# Fitting a nanobody to a helix and loop of a PqqD family protein

This site on a PqqD family protein posed a mixed chemical problem. Acidic, polar and nonpolar side chains lay close together on a helical surface beside a short loop, so a binder had to cover greasy groups without stranding polar ones away from water. The binder here was a 115-residue nanobody.

Target sequence: MEIKMTRKGDFVLRQIADEYVLIPYGATAEKMNQVLTLSETAAFIYEQTGDAVSAKEIAKRLGKAYDMPAEEVQEDVNAVLETFRNYGILERV

Starting nanobody: QLQLVESGGGLVQAGGSMRLSCAASRNVANFIVGWHRQAPGKQRELVAKILIDDTDYADSVKGRFTISRDNTKNTVYLQMNSLKVEDTAVYYCAAYDPLTGDTYWGQGTQVTVSS

Predicted complex (target, then binder):
């Protein structure tokens, strides 16, 4: 079964020095008054969600970017995506 | 910074039950929270973990141990039933943030199972 996610709400990803920060804005900021610090890996995963791609495809892209087999990063990708979904940043298609 | 404090350990007879608590200094609803244990002379091993509603257990404890959480109290529990002498160990709470990659550890609580 293929897990697909799409973006929900109003967020912007910014890199500030060596940190990645996901910032709510607009109506989302009224409900979610906090900024999320992301690792480089979590930021990469978030960037891939702009095209509503599957968790499997994201793991493939992450593995290619970091010279690792996709299967070795699949669990990390799934955890990051599920965490984004629980925050209301993503929703399951 | 996240602080984790374990409690509930102690001495228990084999076949008995015990519940461990891991109190977090702030909300851990979006963390992978787990219990690890280290017996004398052995390496630390994962016992159970929970992310949101997904749980996972070491084979040695399946059916006997249950991990759960109460996010209103920022607390994760390990219910240990049908305890065996082999369960004797220091039990550690750990929290891993999938978004930041940070891991936090408690200082541990001793569980001693006597025959």

All structures were computed, and each replacement's effect was inferred from how a structure prediction model rated the interface, with nothing measured. Numbering runs sequentially along each chain and follows no antibody scheme. Every round began from the working design, meaning the best one so far.

## Round 1: leucine 99 to threonine

Leu99 in CDR3 lay against target Leu38, Val80, Thr83, Phe84 and Tyr87, and its backbone hydrogen-bonded to target Ser39. The predicted verdict on threonine was strongly affinity-reducing. No reliable binding geometry emerged, probably because a short, polar side chain could not fill that largely nonpolar pocket.

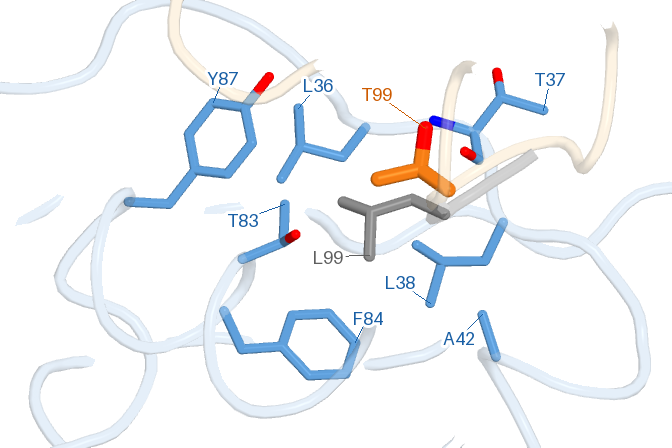
Leucine 99 to threonine, overlaid on the earlier pose near target Leu38, Phe84 and Tyr87 (old side chain gray, new orange, target blue). Throughout, dashed lines are the polar contacts of just the one model drawn; some don't hold up in repeat predictions, and the text doesn't count them.

## Round 2: isoleucine 32 to phenylalanine

Ile32 in CDR1 only grazed target Ala79. With phenylalanine there, the binder was expected to grip far more loosely than the working design. Its placement became uncertain, suggesting too little room for a ring.

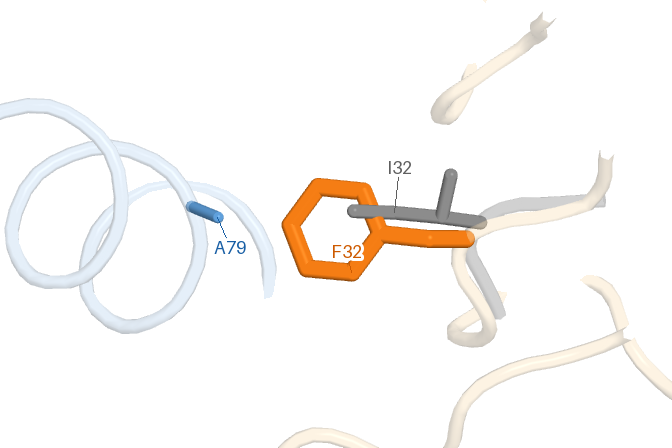
Isoleucine 32 to phenylalanine, overlaid on the earlier pose beside target Ala79.

## Round 3: isoleucine 52 to aspartate

Ile52 in CDR2 rested on target Glu82 and Asn86. Compared with the working design, aspartate was predicted to reduce affinity sharply. No convincing complex formed, plausibly because the new carboxylate repelled that glutamate.

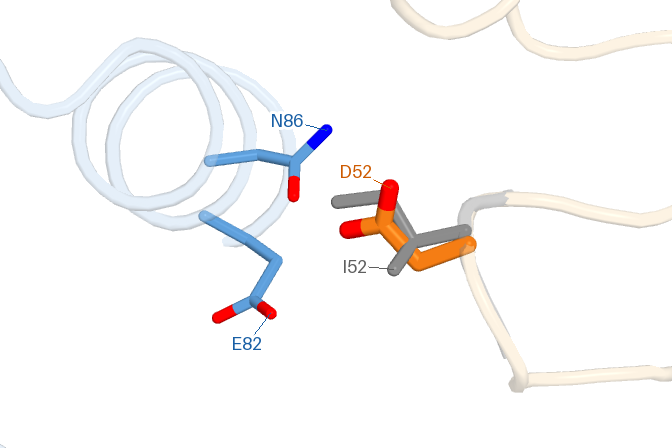
Isoleucine 52 to aspartate, overlaid near target Glu82 and Asn86.

## Round 4: asparagine 30 to arginine, leucine 99 to proline

Asn30 in CDR1 touched target Thr83 and Tyr87 and hydrogen-bonded to target Asn86, while binder Leu99 filled the pocket. The pair was computed to be strongly affinity-reducing, with no dependable pose. Proline lacks a backbone NH and may have disrupted pairing with target Ser39, though arginine could also have contributed.

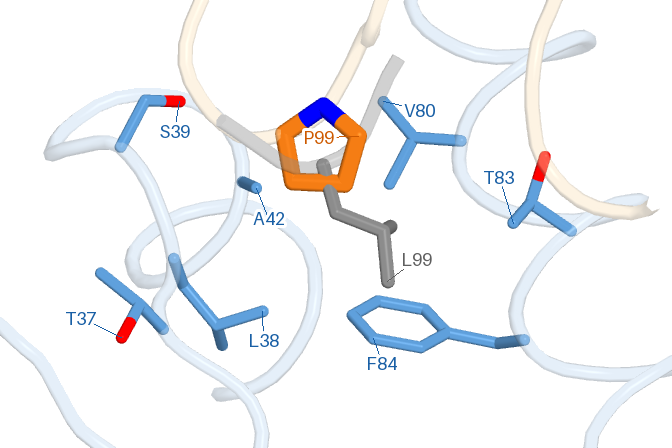
Leucine 99 to proline, overlaid near target Leu38, Ser39 and Phe84.

## Round 5: asparagine 30 to isoleucine, isoleucine 52 to tyrosine

Binder Asn30 and Ile52 both met target Asn86, the former through a hydrogen bond. Once both were replaced, the modelled grip was much looser than the working design's. The docking was unresolved, so lost polarity and added bulk both remained possible causes.

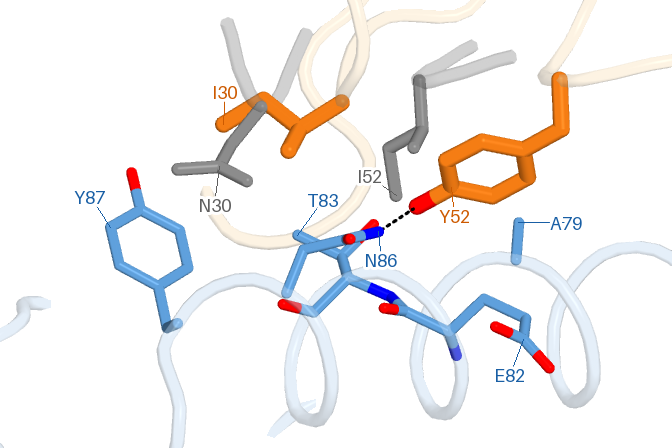
Asparagine 30 to isoleucine and isoleucine 52 to tyrosine, with target Glu82, Asn86 and Tyr87.

## Round 6: leucine 99 to serine, threonine 100 to tyrosine

In CDR3, Leu99 occupied the pocket and Thr100 leaned on target Thr37. These replacements were predicted to lower affinity greatly relative to the working design. No trustworthy interface remained. Serine probably left the pocket underfilled, but tyrosine's share was unknown.

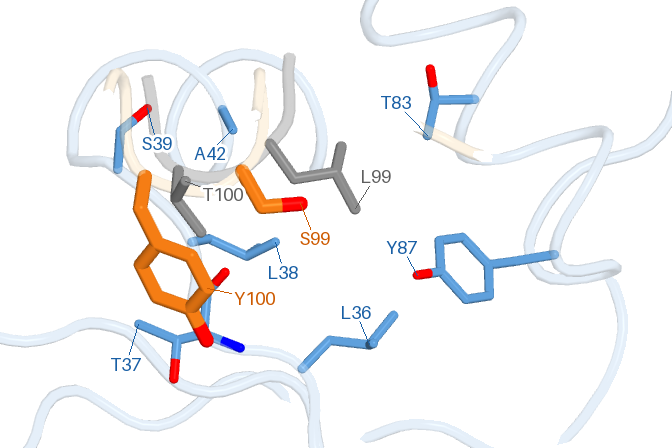
Leucine 99 to serine and threonine 100 to tyrosine, overlaid near target Thr37, Leu38 and Ser39.

## Round 7: proline 98 to arginine

Pro98 in CDR3 sat against target Ala79 and Val80. The computed call on arginine was heavily affinity-reducing. The binder found no clear seat, perhaps because a long, charged side chain suited this nonpolar patch poorly and the loop lost proline's rigidity.

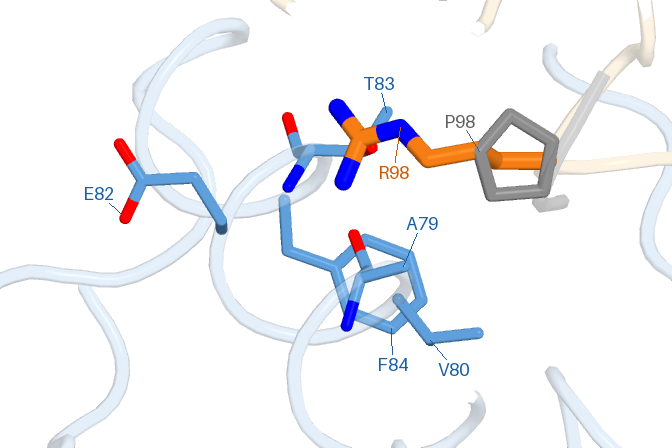
Proline 98 to arginine, overlaid near target Ala79 and Val80.

## Round 8: leucine 51 to isoleucine, threonine 100 to asparagine

Leu51 in CDR2 contacted target Ala79, and binder Thr100 contacted target Thr37. With both changed, the binder was expected to hold far less tightly than the working design. These were chemically modest replacements, and without a credible pose the contacts offered no explanation.

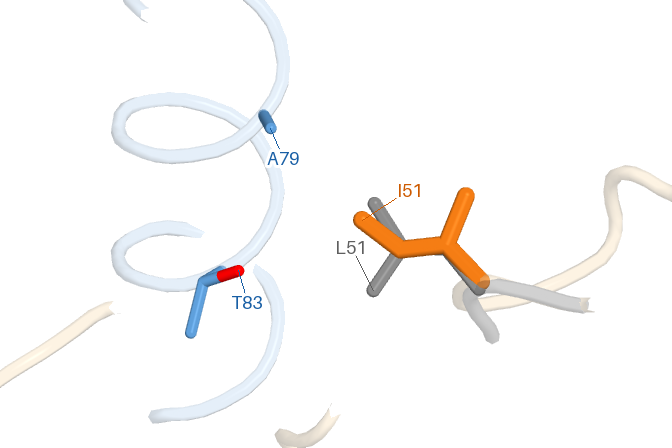
Leucine 51 to isoleucine, overlaid near target Ala79 and Thr83.

## Round 9: leucine 51 to phenylalanine

Binder Leu51 had target Ala79 as its packing partner. Phenylalanine, compared with the working design, was predicted to enhance affinity. The ring kept that contact and reached target Glu82, probably covering more of the helix, including the glutamate's methylene groups. Phe51 was carried forward.

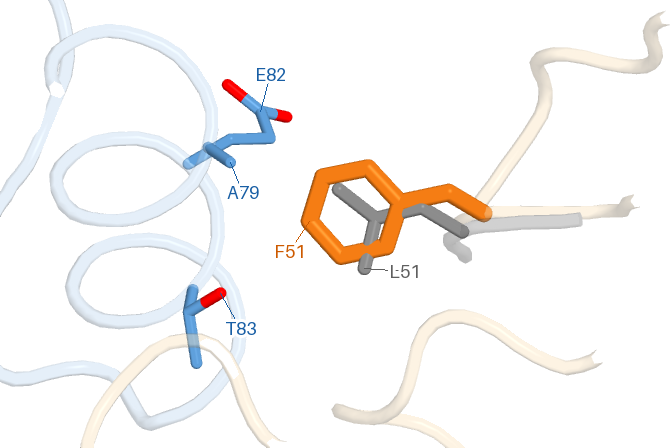
Leucine 51 to phenylalanine, with target Ala79, Glu82 and Thr83.

## Round 10: isoleucine 52 to tyrosine

Binder Ile52, now beside Phe51, still lay on target Glu82 and Asn86. The prediction for tyrosine was strongly affinity-reducing. No settled pose resulted, hinting that the larger side chain was hard to accommodate in this particular sequence.

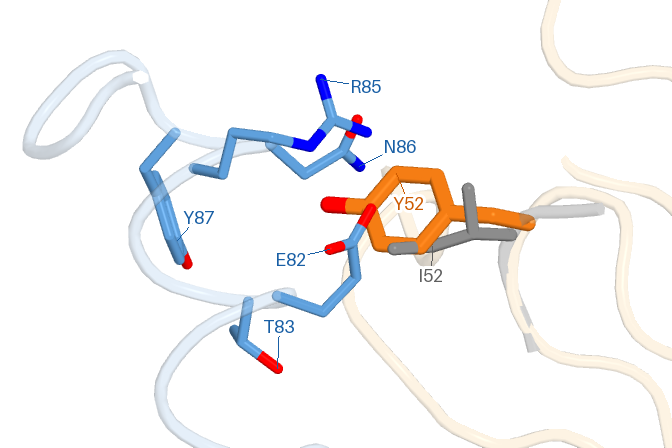
Isoleucine 52 to tyrosine, overlaid near target Glu82, Arg85 and Asn86.

## Round 11: isoleucine 52 to tyrosine, threonine 103 to serine

Binder Ile52 touched target Glu82 and Asn86, whereas Thr103 in CDR3 had no lasting target contact. Once both were replaced, the binder was predicted to grip more tightly than the working design, and both were kept.

Binder Tyr52 spanned target Glu82, Thr83 and Asn86. Meanwhile, binder Asn30 lost its hydrogen bond and packing with target Asn86, and binder Leu99 lost target Val80. Only binder Ser103 distinguished this from round 10, yet it made no persistent contact either. The contacts did not explain the reversal, although an indirect effect on CDR3 shape was conceivable.

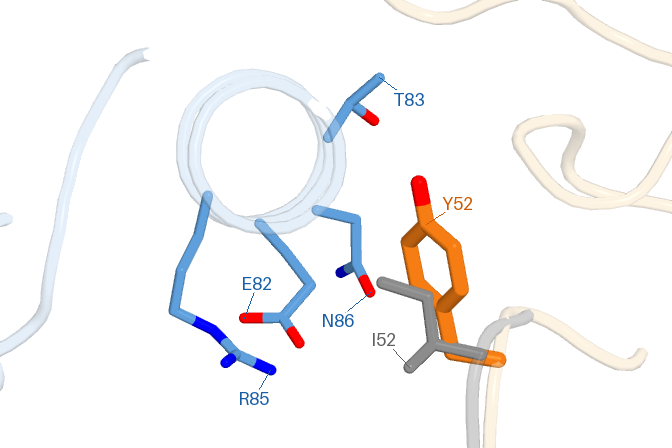
Isoleucine 52 to tyrosine, with target Glu82, Thr83 and Asn86.

## Round 12: valine 28 to isoleucine, glycine 101 to serine

Val28 in CDR1 had no consistent target contact, and Gly101 in CDR3 brushed target Ser39. Against the working design, the pair was predicted to cut affinity severely. No reliable complex emerged. The loop may have needed glycine's flexibility, but neither replacement was tested alone.

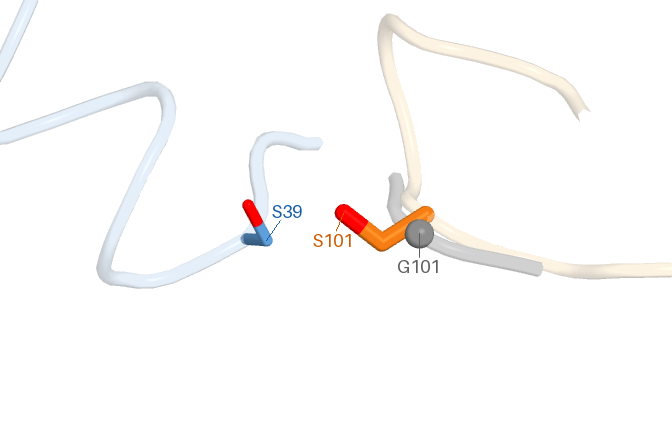
Glycine 101 to serine, overlaid beside target Ser39.

## Round 13: phenylalanine 51 to lysine, leucine 99 to tyrosine

Binder Phe51 covered target Ala79 and Glu82, while binder Leu99 nestled among target Leu38, Thr83, Phe84 and Tyr87. The modelled verdict was strongly affinity-reducing, with the binder's position undetermined. Tyrosine may have overfilled the pocket, and lysine may have sacrificed useful ring packing.

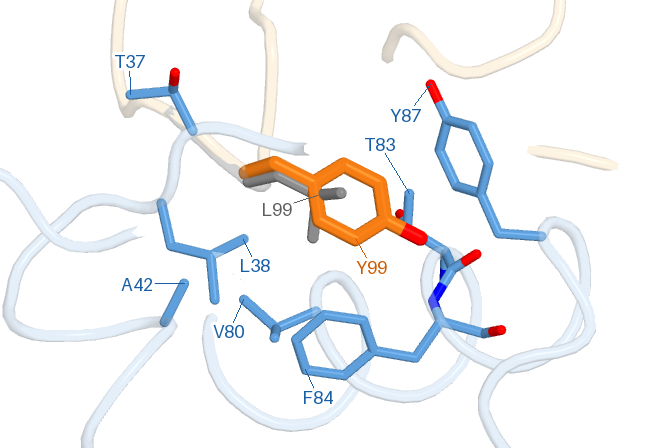
Leucine 99 to tyrosine, overlaid near target Leu38, Phe84 and Tyr87.

## Round 14: phenylalanine 31 to asparagine

Phe31 in CDR1 made no stable contact with the target. With asparagine there, the binder was expected to hold more tightly than the working design. Asn31 made none either, so direct contacts could not account for the gain. It was carried forward.

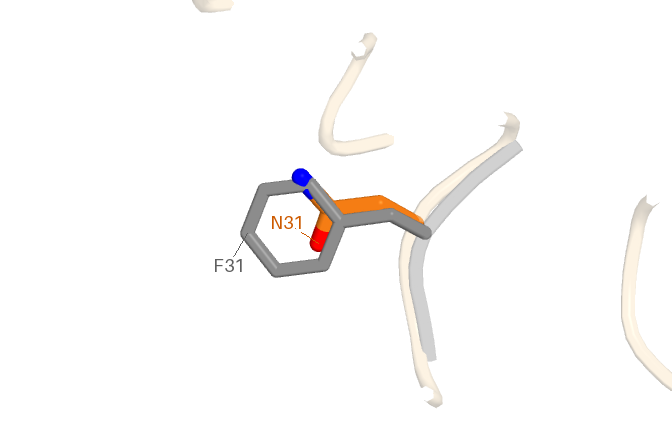
Phenylalanine 31 to asparagine, with no target residue near enough to draw.

## Round 15: lysine 49 to threonine, leucine 99 to isoleucine

Lys49 in CDR2, originally salt-bridged to target Glu75, now only skimmed it. Binder Leu99 held its pocket, again including target Val80. The replacements were predicted to leave affinity far below the working design's, and no clear pose survived. Isoleucine's branching near the backbone may have fitted badly, though losing lysine confounded that reading.

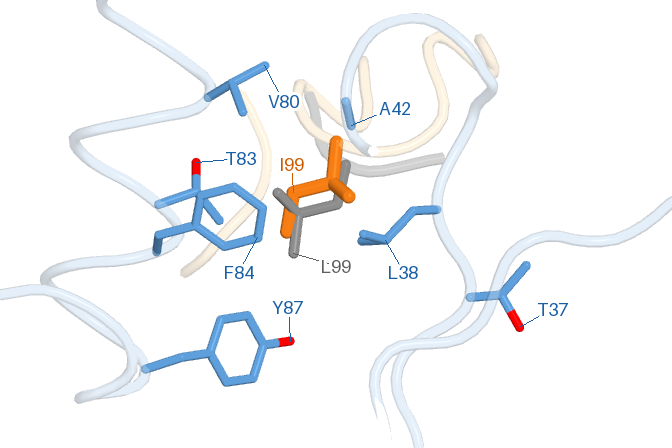
Leucine 99 to isoleucine, overlaid near target Leu38, Val80 and Phe84.

## Round 16: asparagine 30 to methionine

By now binder Asn30 rested on target Tyr87 alone. Methionine was computed to be strongly affinity-reducing. It touched target Asn86 and Tyr87, but binder Tyr52 lost target Thr83, suggesting that the longer side chain crowded the tyrosine.

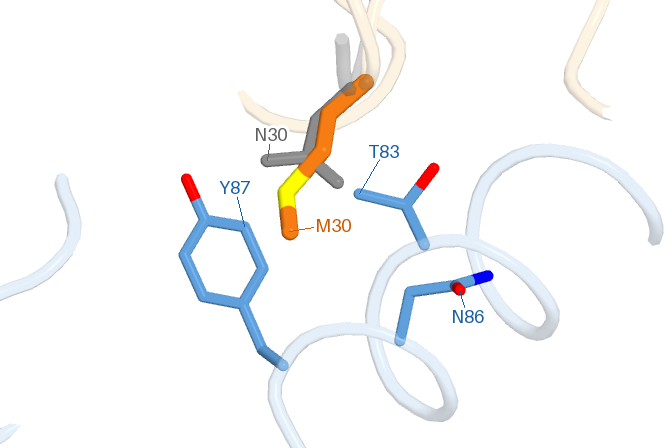
Asparagine 30 to methionine, with target Thr83, Asn86 and Tyr87.

## Round 17: tyrosine 52 to glycine

Binder Tyr52 lay across target Glu82, Thr83 and Asn86. Once it became glycine, the predicted grip was far looser than the working design's. Gly52 kept no regular contact. Binder Asn30 left target Tyr87 and regained target Thr83 and the hydrogen bond to target Asn86, apparently too little to offset the missing ring.

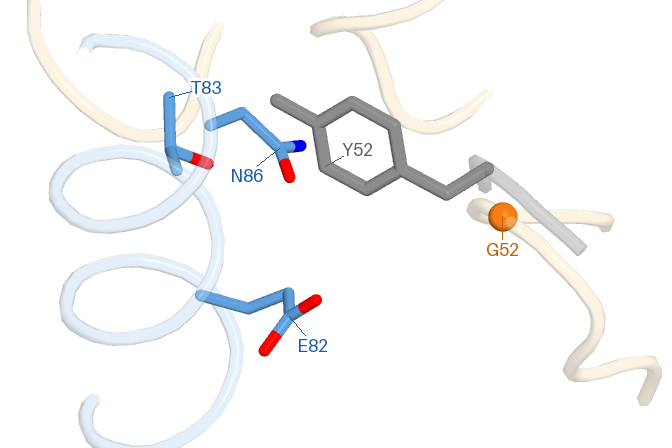
Tyrosine 52 to glycine, with target Glu82, Thr83 and Asn86.

## Round 18: threonine 100 to serine, glycine 101 to alanine

Binder Thr100 lightly touched target Thr37 and Ser39, and binder Gly101 grazed the latter. Compared with the working design, the pair was predicted to reduce affinity greatly. Those light contacts persisted, while binder Tyr52 lost target Thr83. Local contacts explained little, but an altered loop might have shifted the binder.

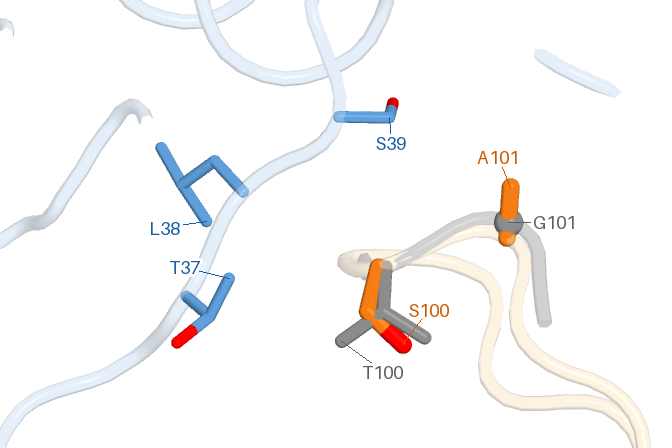
Threonine 100 to serine and glycine 101 to alanine, with target Thr37, Leu38 and Ser39.

## The final design and what the target wanted

The best design came from round 14, and its predicted binding was far better than the starting nanobody's. It combined phenylalanine 31 to asparagine, leucine 51 to phenylalanine, isoleucine 52 to tyrosine and threonine 103 to serine.

Final nanobody: QLQLVESGGGLVQAGGSMRLSCAASRNVANNIVGWHRQAPGKQRELVAKIFYDDTDYADSVKGRFTISRDNTKNTVYLQMNSLKVEDTAVYYCAAYDPLTGDSYWGQGTQVTVSS

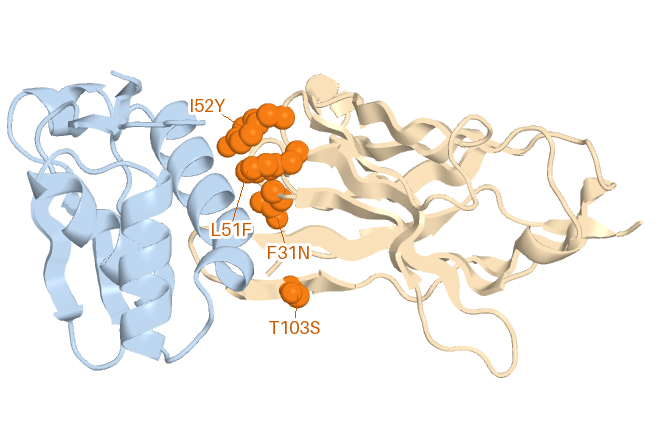
The final complex, with the target pale blue, the binder pale orange and side chains changed from the start as orange spheres.

The predictions favored a CDR3 anchor, with binder Leu99 in the pocket formed by target Leu38, Val80, Thr83, Phe84 and Tyr87, its backbone bonded to target Ser39, and binder Pro98 on target Ala79 and Val80. They also favored aromatic CDR2 residues along the helix: Phe51 over target Ala79 and Glu82, and Tyr52 over target Glu82, Thr83 and Asn86. That tyrosine helped only alongside binder Ser103. In CDR1 they preferred a compact Asn30 against target Tyr87 and, for unclear reasons, Asn31.

On the binder, they argued against aspartate at 52, arginine at 98, extra bulk at 30 or 32, and removing the ring at 52. Every variant that altered Leu99, Thr100 or Gly101 also fared much worse, though mostly in paired replacements, so the predictions favored leaving that stretch of CDR3 intact.